Designing a minibinder against a HIT family protein from Flavobacteriaceae

Target, a HIT family protein or one domain of it: MDCILCKIKEQTVPYSGVIAKTKYWTIMVSREQHTLGTLIVFHNTHTVRFSSISKQALLEFQHIQVTFEKALSSLFNPDLFNYLQCGNQVEHLHFHLIPRYKSSRNYHNQEFVDINYGNSVKETHKITSDAFITLLKHSIQCEIHPF

Starting binder: MLGLLFRDPLAELRARGFEIVASFDFYDLDKKKPVLLVRARDEDDDDDDVYAFDFEYDRASGRWVLVRESR

Predicted starting complex, target first:
């Protein structure tokens, strides 16, 4: 299988940004933080079209939205969320969950600004460090399991 | 149910009349144990409330411990 998301799901390519797995989806920190807290939610089976998933996977996706939007809201208080599904480079079905911000946020002594708020997100091609990815993952895990 | 030990948490919740609407699994590096967060709806209730059942794997017993239950 030549798909990077399949390899991450099967753990043949490890990725430190994987936050959690469900029956139908895997949730991970995006290497490209278009805005603070950008996540990827990808379908566990290699599927290209959103219209091809099961009803059960669709219902589970809604609970993923509830869980992670709550966690991101607690951490960062975004003003809204975008869900972006493109597939231009990686056709394996996945969504970018992109928190959107009217004003800046500070996270671990760094300022984050959503410079295109009000419009489509300004995408970044800058790869976020493994240290930041691990930090964000742990913050989110603590919000979904605050034990 | 808090503190009870389970061989198969999903099967047990189903036997108690819950429909599993989502389950999240990950390994907690700080606690060094698997975690299973279950979201379930009581099939006997008329409302759409989703219950949260959080489990941590107990290495000593080889079973899952219910550590949080909430509505």
């Amino acid at each position: 299988m030549d798909c990077i998301l399949c390899k991450i799901k099967e753990q043949t390519v490890p990725y430190s940004g994987v936050i959690a797995k469900t029956k139908y989806w895997t949730i991970m920190v995006s290497r490209e933080q278009h805005t603070l807290g950008t996540l990827i939610v990808f379908h566990n089976t290699h599927t290209v079209r959103f219209s091809s998933i099961s009803k059960q996977a669709l219902l589970e996706f809604q609970h993923i939205q509830v869980t992670f939007e709550k966690a991101l809201s607690s951490l960062f208080n975004p003003d809204l969320f975008n869900y972006l599904q493109c597939g231009n480079q990686v056709e394996h079905l996945h969504f970018h969950l992109i928190p959107r911000y009217k004003s800046s946020r500070n996270y671990h002594n760094q300022e984050f600004v959503d410079i295109n708020y009000g419009n489509s997100v300004k995408e970044t091609h800058k790869i976020t460090s493994d240290a930041f990815i691990t930090l964000l993952k742990h913050s989110i895990q603590c919000e979904i399991h605050p034990f | 149910m808090l503190g009870l030990l389970f061989r198969d948490p999903l099967a047990e919740l189903r036997a108690r009349g819950f429909e599993i609407v989502a389950s999240f699994d990950f390994y907690d590096l700080d606690k060094k144990k698997p975690v299973l967060l279950v979201r379930a709806r009581d099939e006997d209730d008329d409302d759409d409330d989703v219950y949260a059942f959080d489990f941590e794997y107990d290495r000593a017993s080889g079973r899952w411990v219910l550590v949080r239950e909430s509505r």

All structures and binding effects described here are computed predictions, and none has been measured.

Trial 1. Q: The parent sequence, meaning the best design so far, is initially the starting binder. Its Phe24, on strand 2, rests against target Thr22, Ile27, Ile64, Thr67 and Phe68, while its loop residue Leu29 grazes target His138. What do F24M and L29Y do? A: They are predicted to diminish binding sharply, and the variant cannot be placed reliably on the target. Flexible methionine may fill this largely nonpolar patch less well than a flat ring, though Tyr29 could also be responsible.

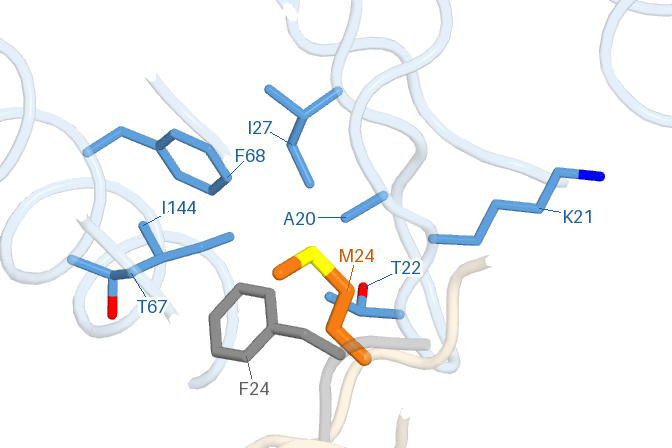
F24M overlaid on the parent's pose near target Thr22, Ile27, Thr67 and Phe68, with the old side chain gray, the new one orange and target residues blue. Dashes in these pictures mark polar contacts in a single prediction; the text goes by what most predictions agree on, which may be fewer bonds.

Trial 2. Q: Binder Leu37, on strand 3, leans on target Ile144 and His145, and the binder's loop residue Val50 brushes target His63. How do L37I and V50E fare? A: The variant ranks about level, so the parent sequence stays. The binder is modelled in a different pose, with Ile37 just reaching target Gln11 and Glu50 making no lasting contact. The tie therefore says little about isoleucine at the original site.

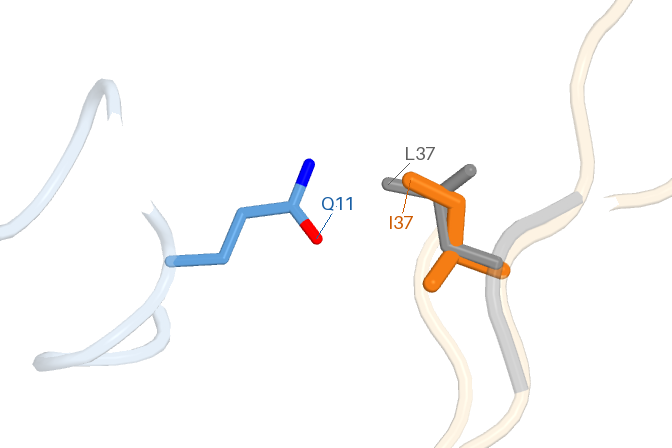
L37I near target Gln11, with the old binder overlaid on the new pose.

Trial 3. Q: Binder Phe26, on strand 2, covers target Ala20, Gln141 and Ile144, and Lys31, in a binder loop, skims target His145 and Phe147. What follows from F26I and K31M? A: The pair is predicted to be harmless, without a gain, and is not kept. Ile26 holds Ala20 and Gln141 but loses Ile144. Binder Met31 and Val35 settle against Phe147, while binder Glu56 and Arg68 add contacts with His145. Either the ring at 26 is dispensable or these gains offset its loss.

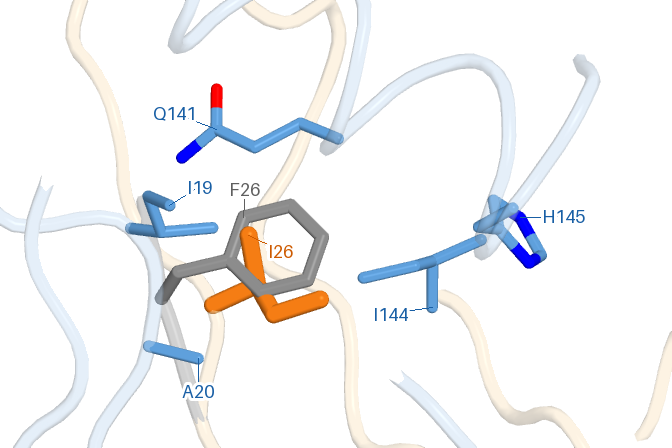
F26I beside target Ala20, Gln141 and Ile144.

Trial 4. Q: On binder strand 2, Val21 meets target His63, and Ser23 lightly touches target Lys21, Thr22, Lys23 and Glu60. What is the effect of V21L and S23A? A: The variant ranks higher and becomes the parent sequence. Leu21 still meets His63, and Ala23 keeps the light contacts except with Glu60. The longer leucine may cover the histidine ring better, but the contacts change too little to explain the gain or credit either substitution.

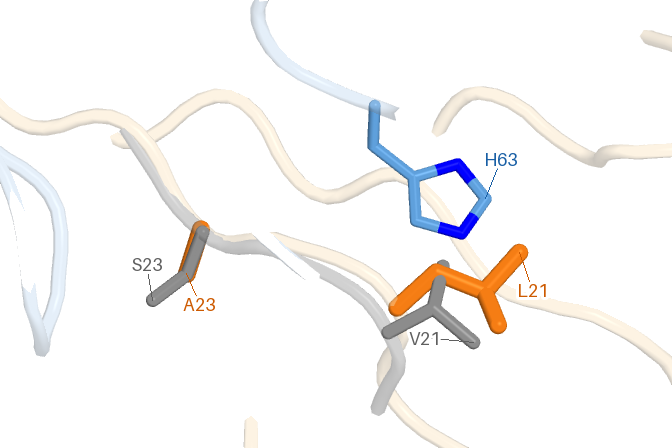
V21L and S23A, shown with target His63.

Trial 5. Q: Binder Phe24 occupies the patch around target Ile64 and Phe68, and binder Arg39, on strand 3, grazes target Ile144. How does a variant with F24I and R39K compare? A: It is a poorer predicted binder and is dropped. The pose changes: Ile24 lies against target Gln11 and Pro14, and Lys39 hydrogen-bonds to the Gln11 backbone. A shorter, branched side chain may be unable to anchor the binder where phenylalanine does.

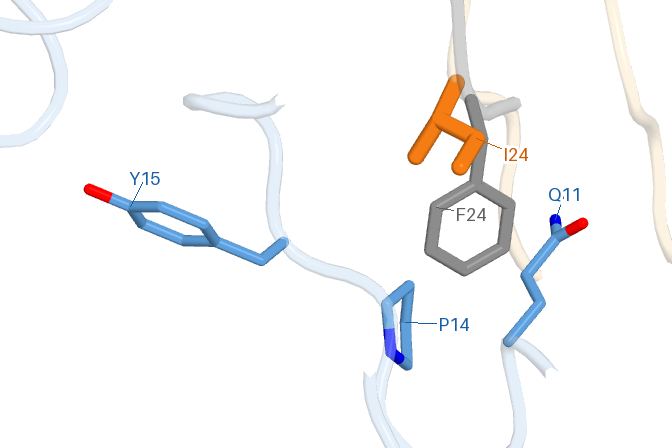
F24I near target Gln11, Pro14 and Tyr15, with the old binder overlaid on the new pose.

Trial 6. Q: Binder Phe26 spans target Ala20, Gln141 and Ile144, while binder Leu29 has no lasting contact in this parent sequence. What happens with F26A and P29 in place of leucine, that is, L29P? A: The pair is predicted to boost binding and is carried forward. Ala26 touches only Ala20, but Pro29 nestles against target His138, Gln141 and Cys142. Binder Ala22 gains target His63 and binder Asp28 gains target His145, although binder Asp30 loses its contact and hydrogen bond with His138. A small residue at 26 may let a proline-stiffened loop approach the target helix, but neither substitution is tested alone.

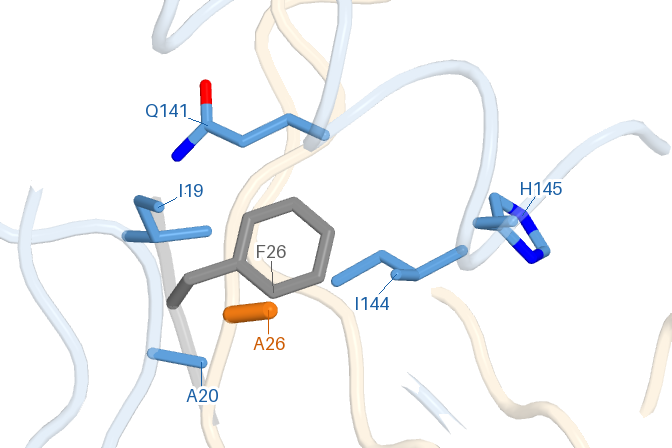
F26A beside target Ala20, Gln141 and Ile144.

Trial 7. Q: On binder strand 2, Ala22 sits against target His63, and Ala23 brushes target Lys21, Thr22 and Lys23. What comes of A22R and A23K? A: The variant ranks far lower, has no dependable pose and is discarded. Long, positive side chains may crowd this strand or be repelled by the target's lysines.

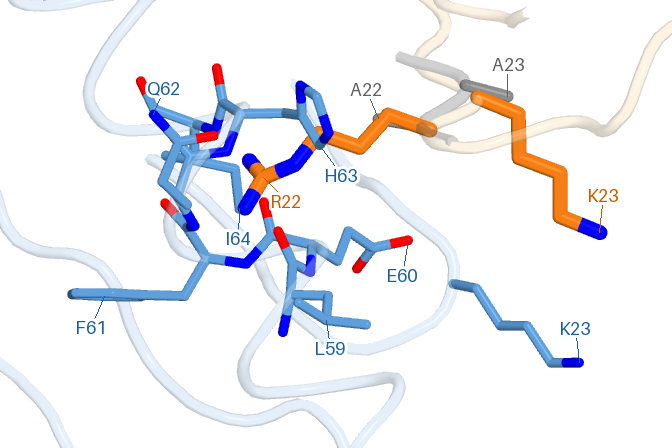
A22R and A23K overlaid on the parent's pose near target Lys23, Glu60, His63 and Ile64.

Trial 8. Q: The binder's loop residue Asp30 only skims target Cys142, as binder Arg39 does target Ile144. How do D30K and R39K affect the design? A: Together they are predicted to be helpful, giving a new parent sequence. Lys30 lies against Cys142, and Lys39 lightly touches target Thr67. Lysine's long hydrocarbon stem plausibly suits the nonpolar cysteine better than aspartate does, though Lys39 may contribute too.

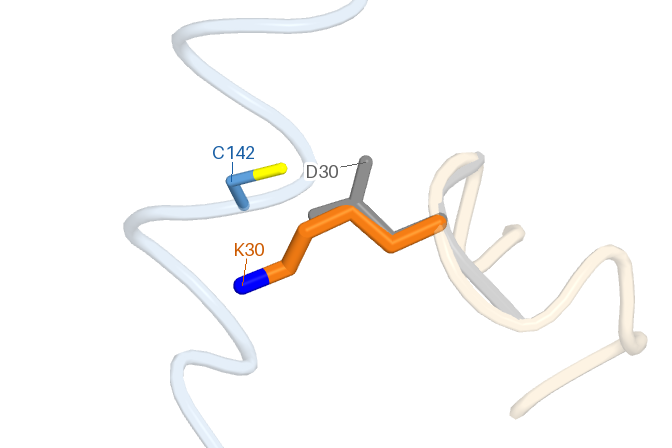
D30K beside target Cys142.

Trial 9. Q: Binder Leu2, in a loop, has no regular contact with the target, and binder Asp25, on strand 2, forms a backbone-to-backbone hydrogen bond with target Lys21. Do L2V and D25E matter? A: Predicted binding is essentially unchanged, and the parent sequence stands. Val2 likewise makes no regular contact, and Glu25 keeps the bond. A main-chain bond needs no particular side chain, which probably explains the tolerance.

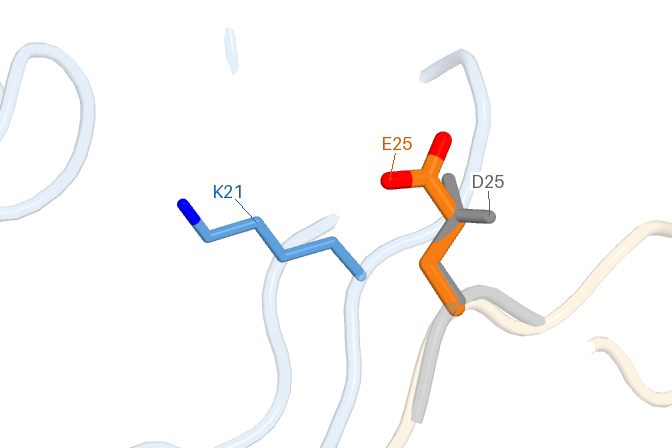
D25E beside target Lys21.

Trial 10. Q: Binder Phe24 now contacts target Thr22, Ile64, Thr67 and Phe68, and binder Leu37 contacts target Ile144 and His145. Where do F24I and L37W lead? A: They are predicted to be very harmful and are not kept. Of its old partners, position 24 retains only Thr67, and it picks up target Phe147, while Trp37 adds target Pro146. Binder Leu21, Ala26 and Asp28 lose their contacts, and binder Arg14 comes near the like-charged target Lys23. Binder Ala22 and Lys39 reach Phe147, but a smaller anchor beside a bulkier neighbor seems to unseat strand 2.

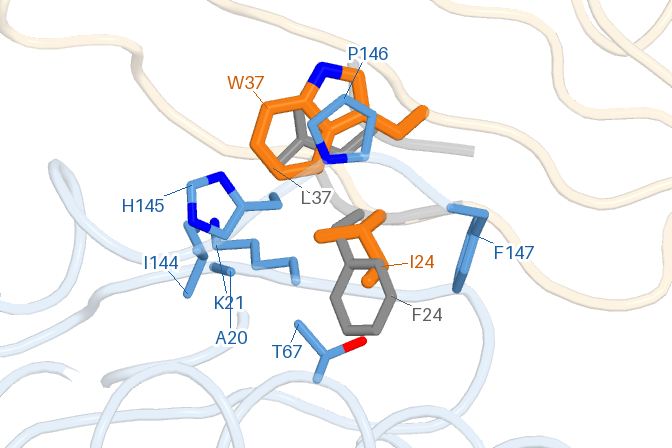
F24I and L37W with target Thr67, Ile144, His145, Pro146 and Phe147.

Trial 11. Q: Binder Arg68, on strand 5, lies against target Phe147, and binder Phe24 sits in its usual patch. What if F24I is paired with R68D? A: The result is a much poorer predicted binder with no trustworthy pose, and it is set aside. Every pairing that replaces Phe24 has ranked lower, suggesting that its ring matters. Short, negative aspartate may also be a weak substitute for arginine against an aromatic ring.

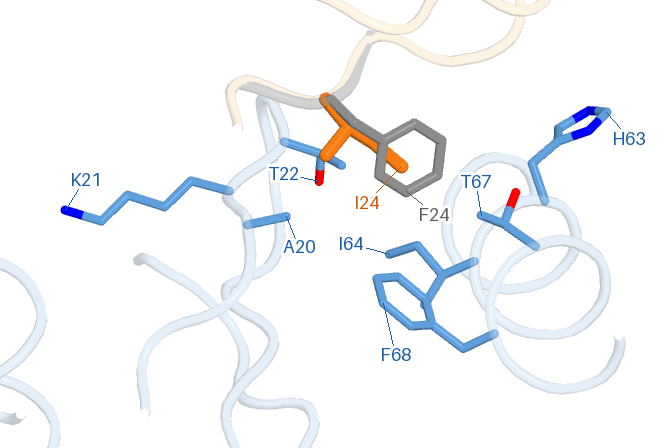
F24I overlaid on the parent's pose near target Thr22, Ile64, Thr67 and Phe68.

Trial 12. Q: Binder Asp25 bonds through its backbone to target Lys21, and binder Pro34, on strand 3, has no steady partner on the target. How do D25E and P34R rank? A: Far worse, so the parent sequence remains. Glu25 keeps the bond and Arg34 finds no partner, yet binder Lys31 loses its hydrogen bond to the target Phe147 backbone, Asp54 its bond to target His145, and Arg68 its contact with Phe147. Since D25E is tolerated in trial 9, P34R is the likelier cause. Proline may hold the neighboring loop in shape.

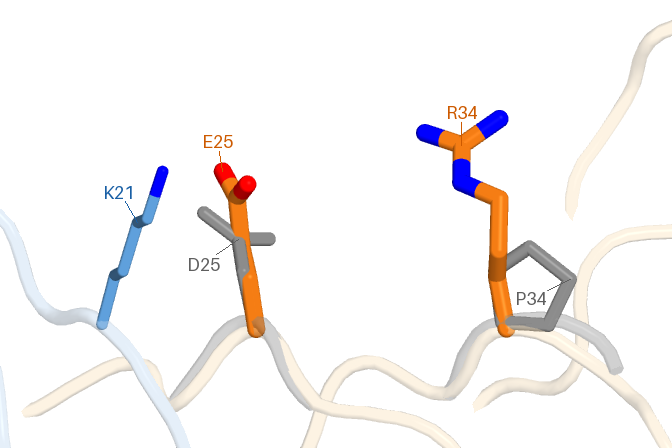
D25E and P34R, shown with target Lys21.

Trial 13. Q: Binder Tyr27, on strand 2, grazes target Gln141. Binder Glu56, on strand 4, rests on target His145 and hydrogen-bonds to it. What do Y27E and E56F bring? A: They are predicted to diminish binding greatly and are dropped. Glu27 still grazes Gln141, but Phe56 leaves His145 and only brushes target Phe147. Binder Asp54 loses its bond to His145, and binder Lys30 leaves target Cys142. Phenylalanine cannot accept histidine's hydrogen bond as a carboxylate can, which may account for much of the loss.

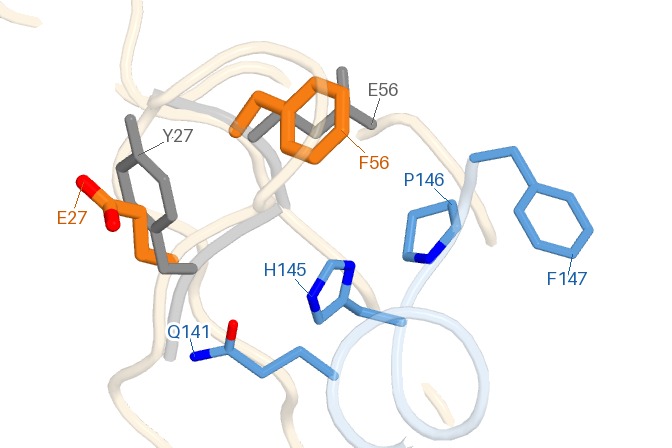
Y27E and E56F with target Gln141, His145 and Phe147.

Trial 14. Q: Binder Pro29 fits against target His138, Gln141 and Cys142, while binder Glu56 holds target His145. How does the design respond to P29D and E56R? A: It ranks much lower, and neither substitution is kept. Asp29 only skims target Lys137, His138 and Gln141, and Arg56 moves to target Phe147, as do contacts from binder Leu37, Asp54 and Val67. Binder Lys30 leaves Cys142, and Lys31 and Asp54 lose their hydrogen bonds. The loop's snug fit and the acidic pair around His145 both appear disrupted.

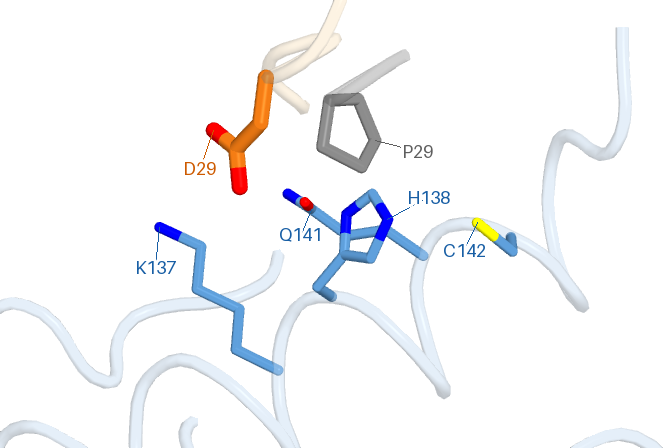
P29D beside target Lys137, His138, Gln141 and Cys142.

Trial 15. Q: Binder Leu21 and Ala22 both touch His63 on a target helix. What is the result of enlarging them with L21F and A22L? A: The pair is predicted to be strongly harmful and is discarded, with no reliable placement on the target. As in trial 7, a larger residue at 22 accompanies a steep fall, hinting at limited room, though Phe21 may also crowd the helix.

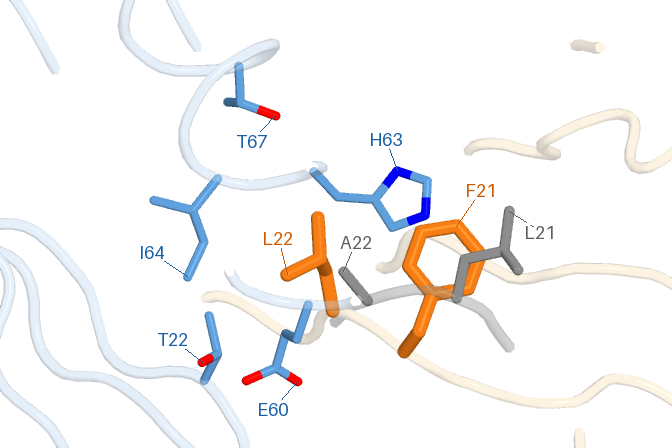
L21F and A22L overlaid on the parent's pose near target Glu60, His63 and Ile64.

Trial 16. Q: Binder Leu37 lies on target Ile144 and His145, and binder Arg68 on target Phe147. How do L37W and R68E perform? A: The variant ranks far worse and is not adopted. Trp37 keeps both contacts and adds a hydrogen bond to His145, and Glu68 still meets Phe147. However, binder Asp28 and Val35 lose His145, and binder Lys31 loses its bond to the Phe147 backbone. The large indole may displace its neighbors, although the charge reversal at 68 could share the blame.

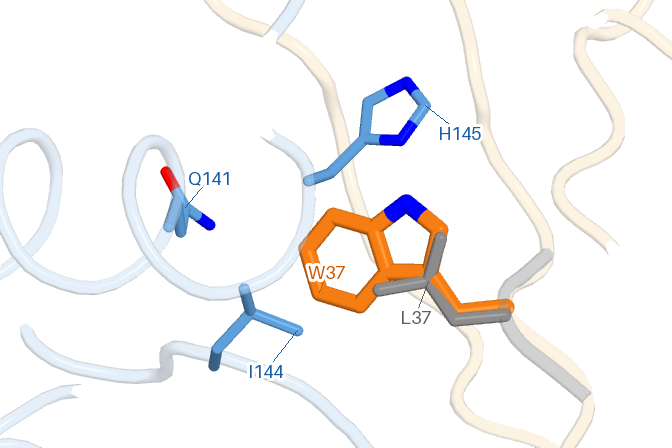
L37W beside target Gln141, Ile144 and His145.

Trial 17. Q: In the binder loop, Pro29 meets target His138, Gln141 and Cys142, and Lys30 also meets Cys142. What happens under P29L and K30Y? A: This is a far poorer predicted binder whose pose is uncertain, so the parent sequence holds. Restoring the original leucine removes proline's backbone constraint, and tyrosine adds bulk. Either might spoil the loop's fit.

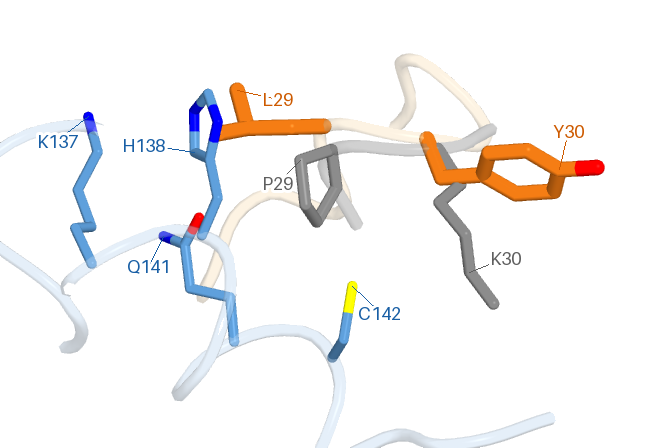
P29L and K30Y overlaid on the parent's pose near target His138, Gln141 and Cys142.

Trial 18. Q: Binder Asp54, on strand 4, touches and hydrogen-bonds to target His145, and binder Arg68 contacts target Phe147. What do the charge-preserving D54E and R68K do? A: They are predicted to diminish binding heavily and are not kept. Glu54 retains the bond and adds target Pro146, Lys68 stays on Phe147, binder Lys39 bonds to target Thr67, and binder Ala52 reaches Pro146. But binder Lys31 and Glu56 lose their hydrogen bonds, and Leu37 loses His145. Glutamate's extra length may push the histidine out of line with its other partners.

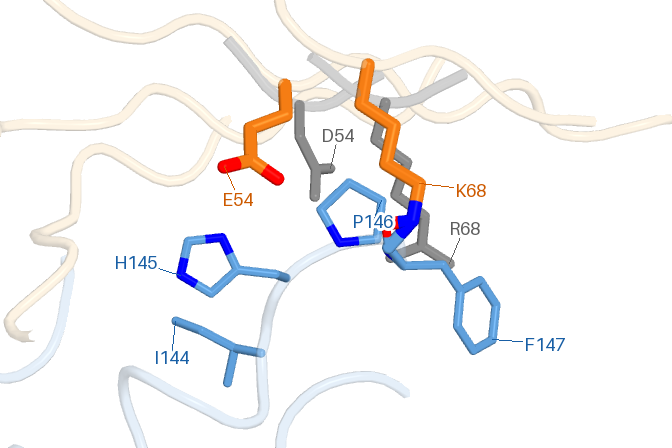
D54E and R68K with target His145, Pro146 and Phe147.

Trial 19. Q: With binder Lys30 on target Cys142 and binder Arg68 on target Phe147, what is the effect of K30R and R68K? A: The variant ranks about the same, leaving the parent sequence in place. Arg30 keeps Cys142 and hydrogen-bonds to the backbone of target His145, Pro146 and Phe147, while Lys68 has no lasting contact. The tie points to D54E as the main problem in trial 18, unless Arg30 is compensating for a cost of Lys68.

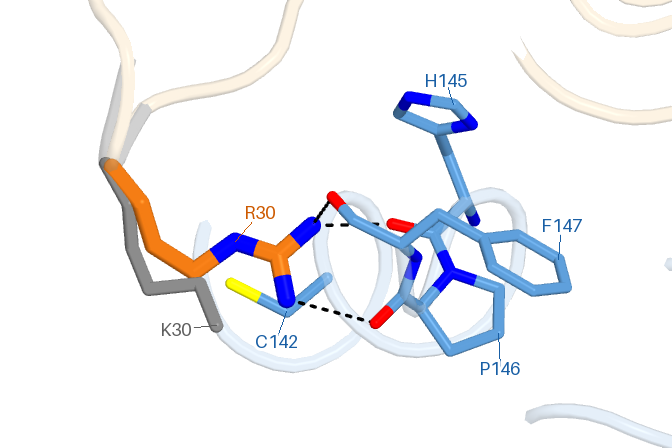
K30R with target Cys142, His145, Pro146 and Phe147.

The best design overall comes from trial 8 and carries V21L, S23A, F26A, L29P, D30K and R39K. It ranks far higher than the starting binder, and its interface is predicted with confidence.

Final binder: MLGLLFRDPLAELRARGFEILAAFDAYDPKKKKPVLLVKARDEDDDDDDVYAFDFEYDRASGRWVLVRESR

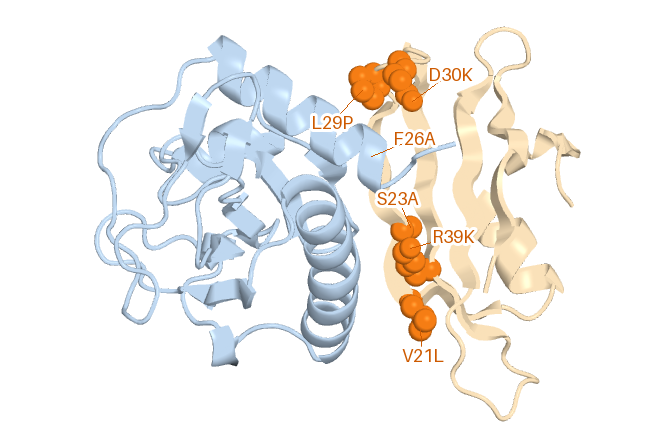
The whole final complex, with the target pale blue, the binder pale orange and side chains that differ from the start as orange spheres.

What does this target want from a binder? The predictions favor a strand that bonds through its backbone at position 25 to target Lys21 and sets Phe24 against target Thr22, Ile64, Thr67 and Phe68. Around that anchor they favor leucine at 21 and alanine at 22 beside target His63, with small residues at 23 and 26. In the following loop they favor Pro29 against target His138, Gln141 and Cys142, lysine or arginine at 30, and Lys31 bonding to the target Phe147 backbone. Target His145 is best served by binder Asp54 and Glu56 as hydrogen-bond partners, with Asp28, Val35 and Leu37 close around it, while binder Arg68 covers Phe147.

The predictions disfavor replacing binder Phe24, Pro29, Pro34 or Glu56, adding bulk at 22 or 37, lengthening Asp54, and placing an acid at 68. Because substitutions always come in pairs here, each of these preferences is an inference.